The target is LSm3, a U6 snRNA-associated Sm-like protein from Saccharomycetales, and the binder is a 93-residue minibinder. All structures and binding outcomes described here are computational predictions, not measurements.

Target sequence: MSTIQAEQQQDQQPLDLIRFQLDEYVLVKLRGARELKGKLQGYDSHCNMVLSDAEETIYTSNEDDDSENTSEEPIVKKTAMVFVRGDSVILISPIQ

Starting binder sequence: DIDKIKTKKDLYDYLDDLIVEKLSNPKELKEYRKRNKKLPPKYDPLILVQFQDRDIDYDEVVKELSKKHPGKVKAVPQKNPFGVLVALLIRAN

Predicted starting complex, target first:
């Protein structure tokens, strides 16, 4: 009969390790040139996440419109709580 | 950018750039470790990256990355419905 401790240690999947980021601020890069910074409140095995105290940055600018009178600033949106679809996630990284 | 990852070389270069960036900031790595005492002692920080292409030999690439950064990197791939999720665990010794 194998020991329980061996089975527990063999389950170190990538998302099992993210549990250390719970209640910590993370950077989440999303498809579509979007980033979120927020406190990780929850996640599941499909990378669905809930972030609190979130700040979304949307990078939209390039030279498509030949308007040189302004540098495009990224759009920043603040949200108390945001749900993130796992299929839109590119990268999750600690920031503090 | 990540949608352009189609070959082992593309994958290796992408992941190695992330690793080198973190290893070049040893103060940041020490601060992260202090705050995240719950992480196993050999695995910090954790970066997760999700790739769409399922046909790349991720196991071969992560093995090569470990050879390039002996004792400093562990990378663990896991298939999921959207592609392959890779965990990078980067250690400041």
């Amino acid at each position: 009969m194998s020991t329980i401790q061996a089975e527990q240690q063999q389950d170190q999947q990538p998302l099992d390790l993210i549990r250390f980021q719970l209640d910590e601020y993370v950077l989440v890069k999303l498809r579509g040139a979007r980033e979120l910074k927020g406190k990780l409140q929850g996640y599941d095995s499909h990378c669905n996440m809930v972030l609190s105290d979130a700040e979304e940055t949307i990078y939209t600018s390039n030279e498509d419109d030949d308007s040189e009178n302004t540098s495009e600033e990224p759009i920043v949106k603040k949200t108390a709580m945001v749900f993130v679809r796992g299929d839109s996630v590119i990268l999750i990284s600690p920031i503090q | 950018d990540i949608d352009k990852i189609k070959t082992k070389k593309d994958l290796y270069d992408y992941l190695d750039d992330l690793i080198v960036e973190k290893l070049s900031n040893p103060k940041e790595l020490k601060e992260y470790r202090k705050r995240n005492k719950k992480l196993p002692p050999k695995y910090d920080p954790l970066i997760l990256v999700q790739f769409q292409d399922r046909d790349i030999d991720y196991d071969e690439v992560v093995k090569e990355l470990s050879k390039k950064h002996p004792g400093k990197v562990k990378a663990v791939p896991q298939k999921n419905p959207f592609g392959v999720l890779v965990a990078l665990l980067i250690r400041a010794n």

The site combines a target strand (Ile90 to Pro94), a helical patch (Pro14, Leu17, Ile18 and Phe20) and a neighboring surface around His46, Gly86 and Asp87. The binder's first strand pairs with the target strand, with backbone hydrogen bonds from binder Leu48 to Ile92 and from binder Gln50 to Ile90. Each design mutates the incumbent, the best binder up to that point.

## Design 1

Benchmarked against the incumbent, the L39I, P45V, Q78R and F82I variant ranks about equally for predicted binding. Binder Val45 gains packing on target Pro94, and Arg78 preserves the hydrogen bond to target Gln13. Meanwhile, Ile39 only grazes target Phe20, and Ile82 keeps target Gly86 and Asp87 but loses His46. These small changes may cancel, and the starting binder remains the incumbent.

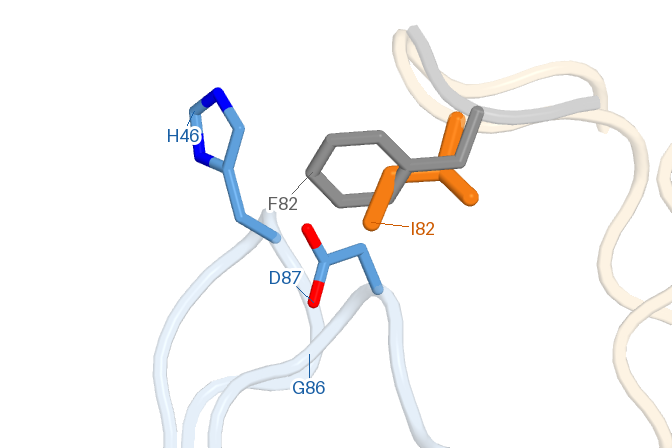
F82I beside target His46, Gly86 and Asp87, with the old side chain gray, the new one orange and target residues blue. Here and below, any dashes link polar atoms that lie close in one sampled model; some don't hold up in repeat predictions, and the text doesn't count them.

## Design 2

For I2F, V49L, Q50L and L85M, the predicted result is a loss in binding, and the pose shifts. Binder Gln50, on the first strand, had hydrogen-bonded to the backbone of target Gly86 and Val89. Leucine has no polar side chain to do this, and the pairing with target Ile90 also disappears. That is a plausible cause, although binder Met85 also loses target Cys47.

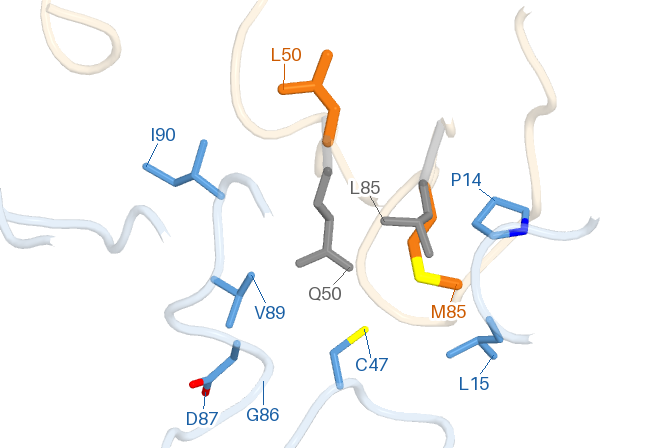
Q50L and L85M with target Pro14, Leu15, Cys47, Gly86, Val89 and Ile90.

## Design 3

With V49L and Q52S, modelled binding gets much worse. Binder Leu49 packs on target Leu91 as valine did, and Ser52 gives up only a marginal contact with target Arg31. Elsewhere, binder Leu18 leaves target Leu91 and binder Leu48 leaves target Ile18. Leucine may suit the paired strand less well than β-branched valine, but the contacts hardly explain so large a loss.

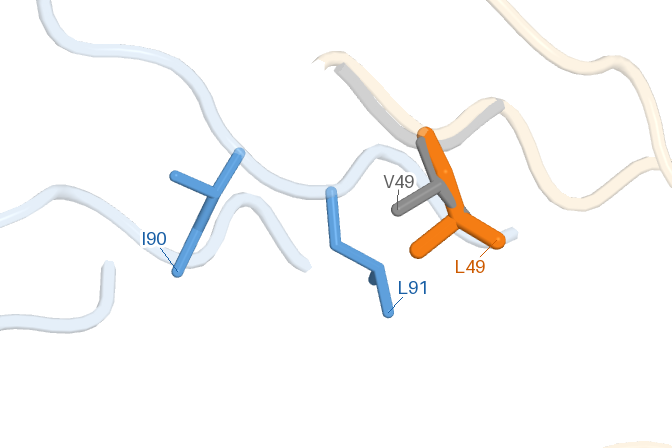
V49L next to target Ile90 and Leu91.

## Design 4

When L48F and V49L are tried, binding drops, according to the model. Binder Phe48 keeps leucine's contacts with target Pro14, Ile18 and Ile92 and adds Leu17. However, binder Leu18 again leaves target Leu91, and binder Gln78 loses its hydrogen bond to target Gln13. Suspicion falls on the recurring V49L, though it is never tested alone.

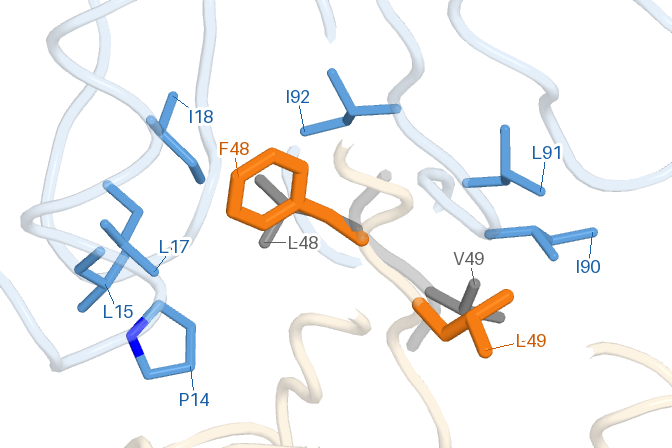
L48F and V49L with target Pro14, Leu17, Ile18, Leu91 and Ile92.

## Design 5

The mutations are Y32E and L85F, and predicted binding is weakened. In the binder's second helix, Glu32 barely reaches target Pro94, on which tyrosine had packed. On its third strand, Phe85 retains target Leu15 and Cys47 but loses Pro14. Either loss of nonpolar contact with a proline could be responsible.

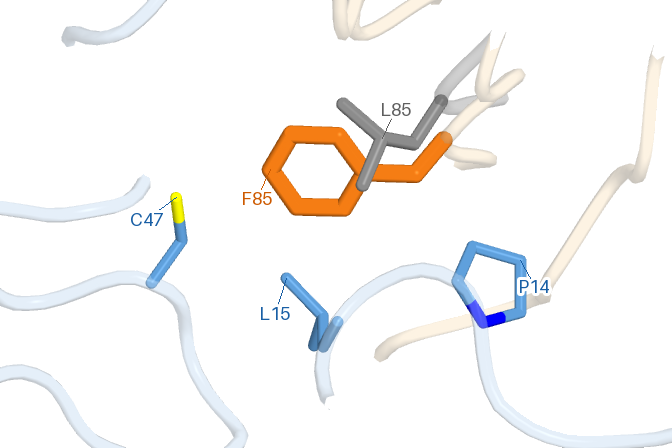
L85F near target Pro14, Leu15 and Cys47.

## Design 6

Compared with the incumbent, the R35K and F82D variant ranks far lower for predicted binding. No reliable complex emerges, so its contacts cannot be read. Binder Arg35 had hydrogen-bonded to the backbone of target Gln96, and binder Phe82 had rested on target His46, Gly86 and Asp87. An aspartate at 82 might be repelled by Asp87, but the effect of R35K cannot be separated out.

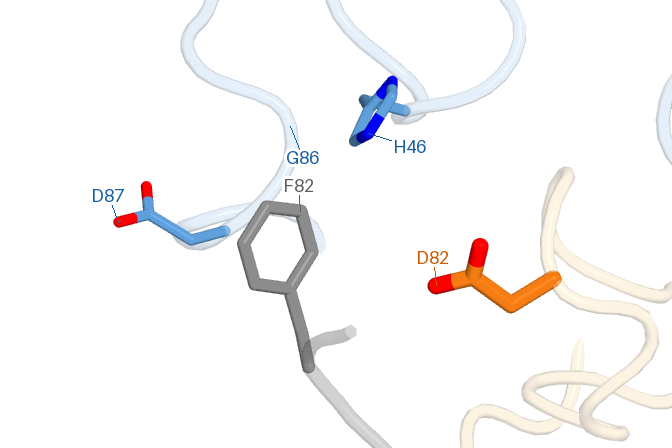
F82D, laid onto the earlier design's pose, with target His46, Gly86 and Asp87.

## Design 7

For P45Y and P77N, the computed result is a gain in binding. On the binder's first strand, Pro45 had only brushed target Pro94, whereas Tyr45 packs on it and hydrogen-bonds to its backbone. Tyrosine offers a broad ring and hydrogen-bonding groups that proline lacks. Binder Asn77 merely grazes target Pro14, making Tyr45 the likelier contributor. Both mutations are carried forward.

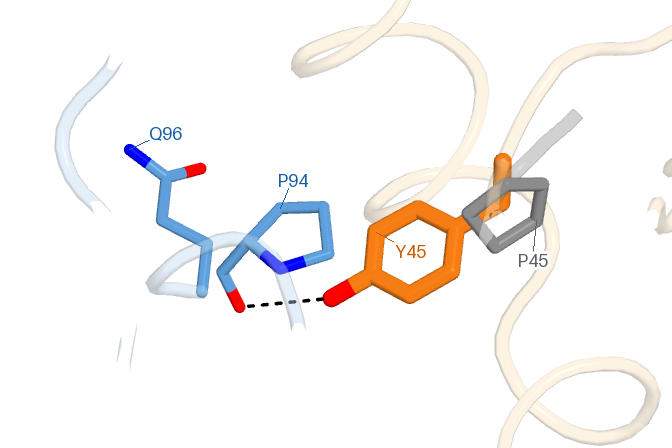
P45Y beside target Pro94 and Gln96.

## Design 8

With L46R and F82N, predicted binding gets better. In a binder loop, Asn82 replaces aromatic packing with hydrogen bonds to the backbone of target His46 and Gly86, while staying against Asp87. A neutral amide can donate these bonds without bringing a negative charge. Binder Arg46 trades leucine's packing on target Leu17 and Gln21 for scattered light contacts, so the gain more plausibly comes from Asn82. Both mutations enter the incumbent.

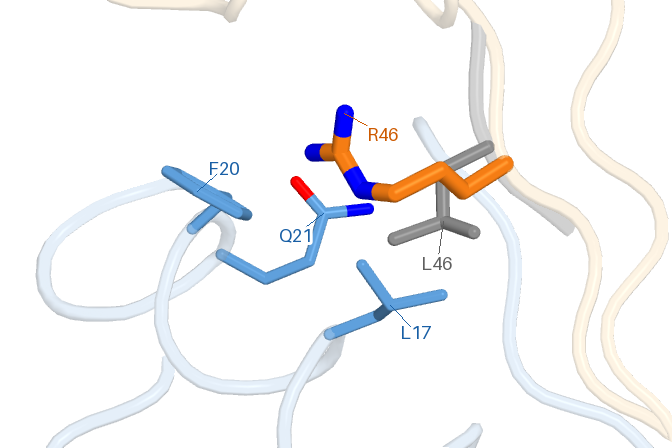
L46R near target Leu17, Phe20 and Gln21.

## Design 9

When S24P, Y32L, R46F and R91K are tried, modelled binding rises. Binder Phe46 packs on target Leu17, Gln21, Ser93 and Pro94, bridging helix and strand where arginine made only glancing contact. Binder Pro24 and Leu32 settle against target Gln96, and binder Tyr45 gains a hydrogen bond to target Ser93. Binder Lys91 has no stable target contact. The ring at 46 is an attractive explanation, but the credit is shared, and all four mutations are kept.

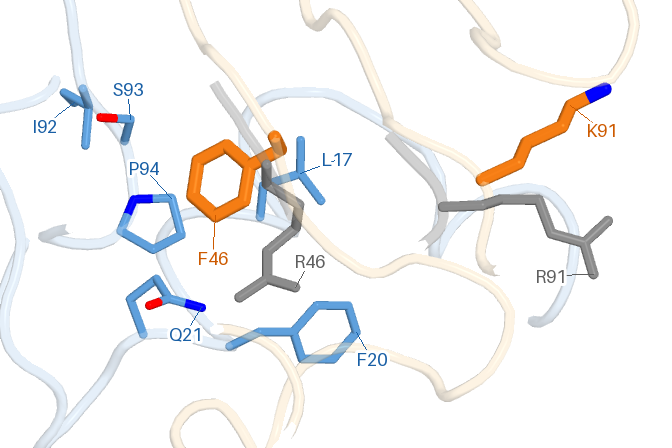
R46F and R91K, shown with target Leu17, Gln21, Ser93 and Pro94.

## Design 10

The mutations are K42L, F46L, V49I and K74E, and predicted binding is greatly weakened. Binder Leu46 holds only target Leu17, surrendering Gln21, Ser93 and Pro94, and binder Tyr45 loses its bond to Ser93. Binder Ile49 gains packing on target Leu91, which evidently does not compensate. Binder positions 42 and 74 make no lasting target contact before or after.

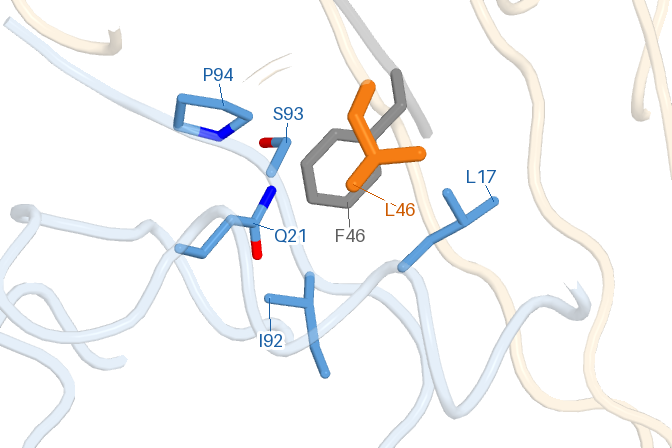
F46L with target Leu17, Gln21, Ile92, Ser93 and Pro94.

## Design 11

Benchmarked against the incumbent, the F46L and N77S variant ranks lower for predicted binding. Binder Ser77 skims target Pro14 just as asparagine did, which points to position 46. Leucine again packs only on target Leu17, and neighboring binder Tyr45 loses its hydrogen bonds to target Ser93 and Pro94. The larger ring appears both to span this gap and to support the tyrosine.

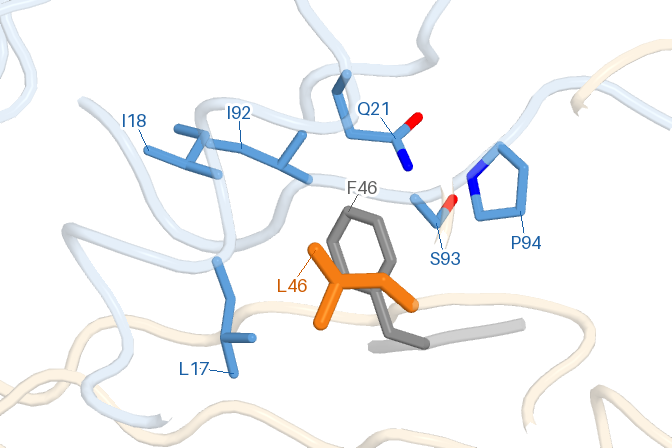
F46L amid target Leu17, Ile18, Gln21, Ser93 and Pro94.

## Design 12

For K22T and Y43F, the predicted result is a loss in binding. Binder Tyr43, in the loop before the first strand, had packed on target Gln12, and this contact vanishes with the hydroxyl. Binder Thr22 loses lysine's faint contact with target Gln96. Binder Tyr45 also loses its hydrogen bonds, suggesting that peripheral residues help position the paired strand.

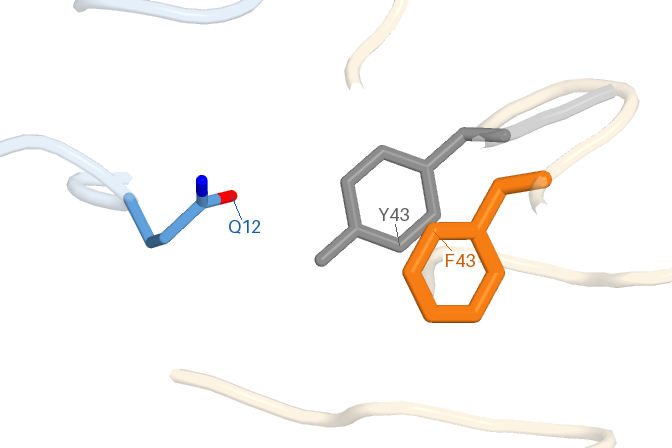
Y43F beside target Gln12.

## Design 13

With N36F and Q50K, modelled binding gets much worse. Binder Phe36 exchanges asparagine's hydrogen bond to target Gln21 for packing on target Pro94. Binder Lys50 retains the bonds to target Gly86 and Ile90 and touches Cys47, but loses Val89. Glutamine's neutral amide may fit these backbone groups better than either lysine or leucine, although N36F could contribute as much.

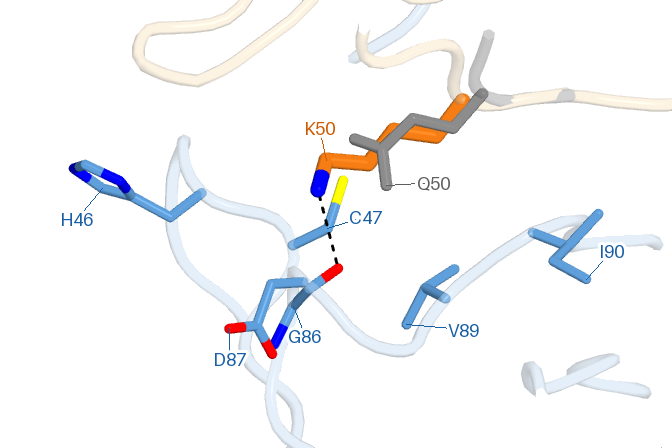
Q50K with target Cys47, Gly86, Val89 and Ile90.

## Design 14

When Y45L and I47Q are tried, binding drops sharply, according to the model. Binder Leu45 keeps none of tyrosine's packing or hydrogen bonding with target Ser93 and Pro94. Binder Gln47 bonds to Ser93 but abandons the hydrophobic contact with target Leu91. Binder Lys22 also approaches the like-charged target Lys29. The new polar contact seems a poor exchange for the lost grip along the strand.

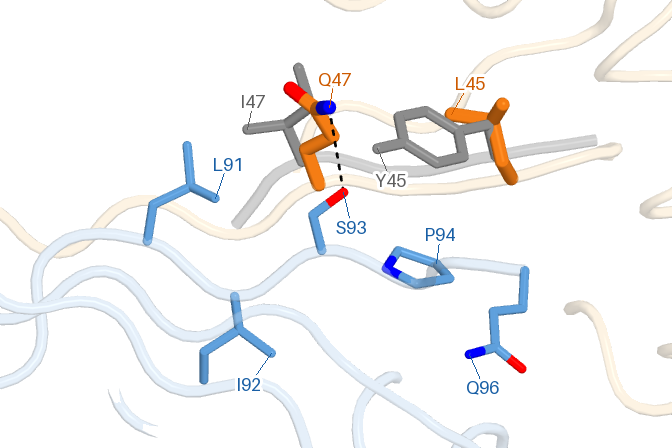
Y45L and I47Q along target Leu91, Ile92, Ser93 and Pro94.

## Design 15

The mutations are N77M and L85F, and predicted binding is weakened. Binder Met77 remains marginal to the interface. As in design 5, binder Phe85 packs on target Leu15 and Cys47 but not Pro14. Nearby, binder Pro81 and Asn82 lose their hold on target His46, suggesting that the bulkier ring disturbs their loop.

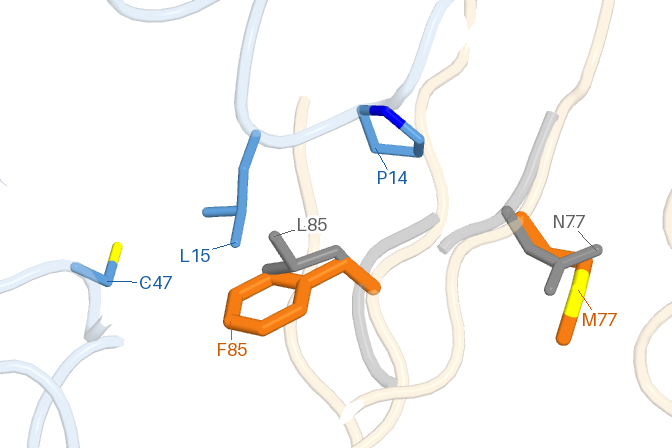
L85F and N77M with target Pro14, Leu15 and Cys47.

## Design 16

Compared with the incumbent, the K74N and A87K variant ranks far lower for predicted binding. Binder position 74 has no persistent target contact in either form. On the binder's third strand, Lys87 keeps alanine's contact with target Pro14 and extends to Leu17. A long, charged side chain probably suits this nonpolar patch poorly. An indirect effect of losing Lys74, also replaced in design 10, remains possible.

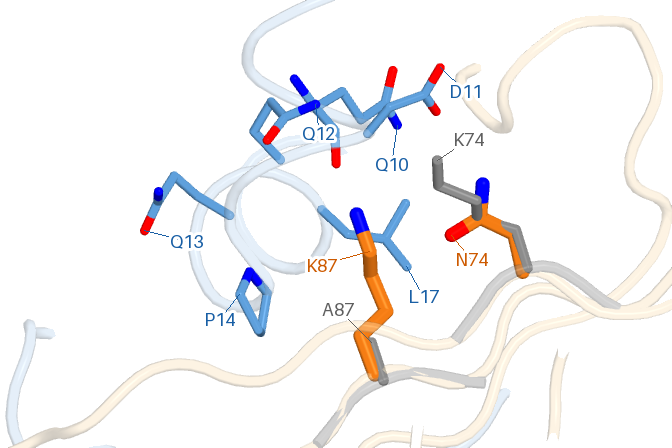
A87K and K74N, shown with target Gln12, Gln13, Pro14 and Leu17.

## Design 17

For L32Y, Y45L, N80I and N82F, the computed result is a loss in binding. Binder Leu45 packs on target Pro94 but lacks tyrosine's hydrogen bonds. Binder Phe82 packs on target His46, Gly86 and Asp87 but forfeits the bond to the His46 backbone. Contacts at binder positions 32 and 80 hardly change, so the missing hydrogen bonds are the likelier cause.

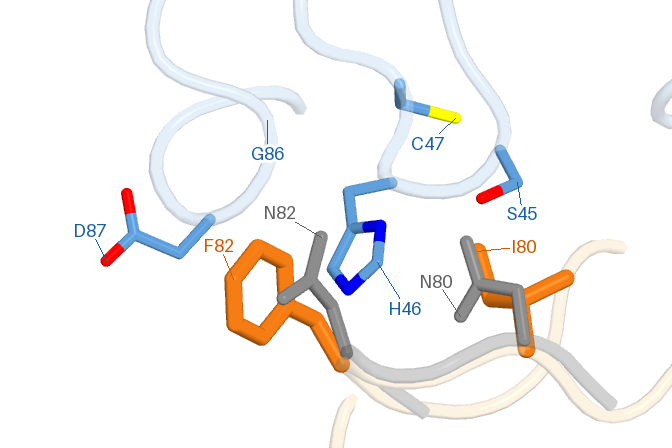
N82F and N80I near target Ser45, His46, Cys47, Gly86 and Asp87.

## Design 18

With K22S and I47V, predicted binding gets worse. Binder Val47 still packs on target Leu91, and binder Ser22 loses only a faint contact with target Gln96. Valine's smaller surface may matter, but the contacts offer no clear explanation.

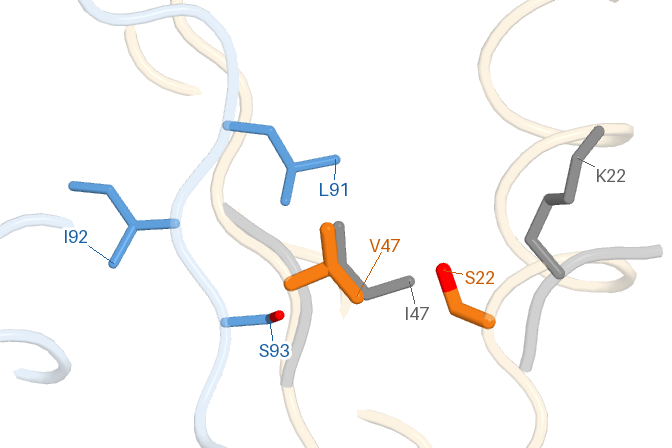
I47V and K22S, shown with target Leu91, Ile92 and Ser93.

## The resulting binder

Design 9 is the best overall. It carries S24P, Y32L, P45Y, L46F, P77N, F82N and R91K, and it has a confidently modelled interface and far better predicted binding than the starting binder.

Final binder sequence: DIDKIKTKKDLYDYLDDLIVEKLPNPKELKELRKRNKKLPPKYDYFILVQFQDRDIDYDEVVKELSKKHPGKVKAVNQKNPNGVLVALLIKAN

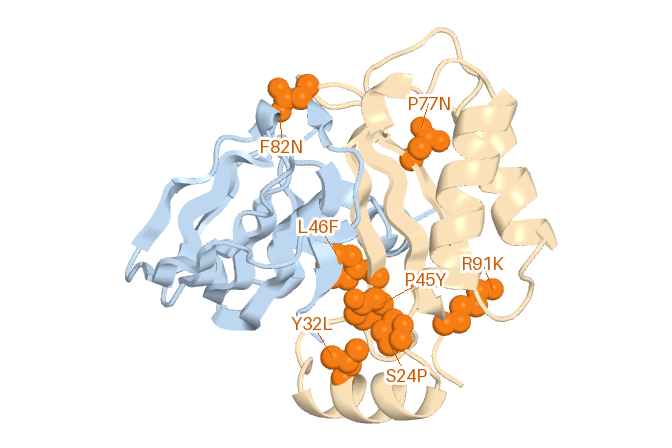
The final complex, with the target pale blue, the binder pale orange and side chains that differ from the start as orange spheres.

The predictions favor a binder strand paired with target Ile90 and Ile92. Along that strand, they favor tyrosine at 45 to pack and hydrogen-bond at target Ser93 and Pro94, and phenylalanine at 46 to bridge from those residues to Leu17 and Gln21. Binder Ile47 covers target Leu91, and binder Leu48 covers target Pro14, Ile18 and Ile92. Neutral amides at binder positions 50 and 82 suit the exposed target backbone at Gly86, Val89 and His46. Beside target Pro14, the preference is for nonpolar residues of modest size, binder Leu85 and Ala87.

The predictions disfavor negative charge near target Asp87, lysine at binder position 87, larger side chains at 49 or 85, and trading hydrogen bonds at 36, 45, 50 or 82 for hydrophobic packing. Because every design changes several residues, these preferences are inferences, and those seen repeatedly, at binder positions 45, 46, 49, 50 and 85, are the best supported.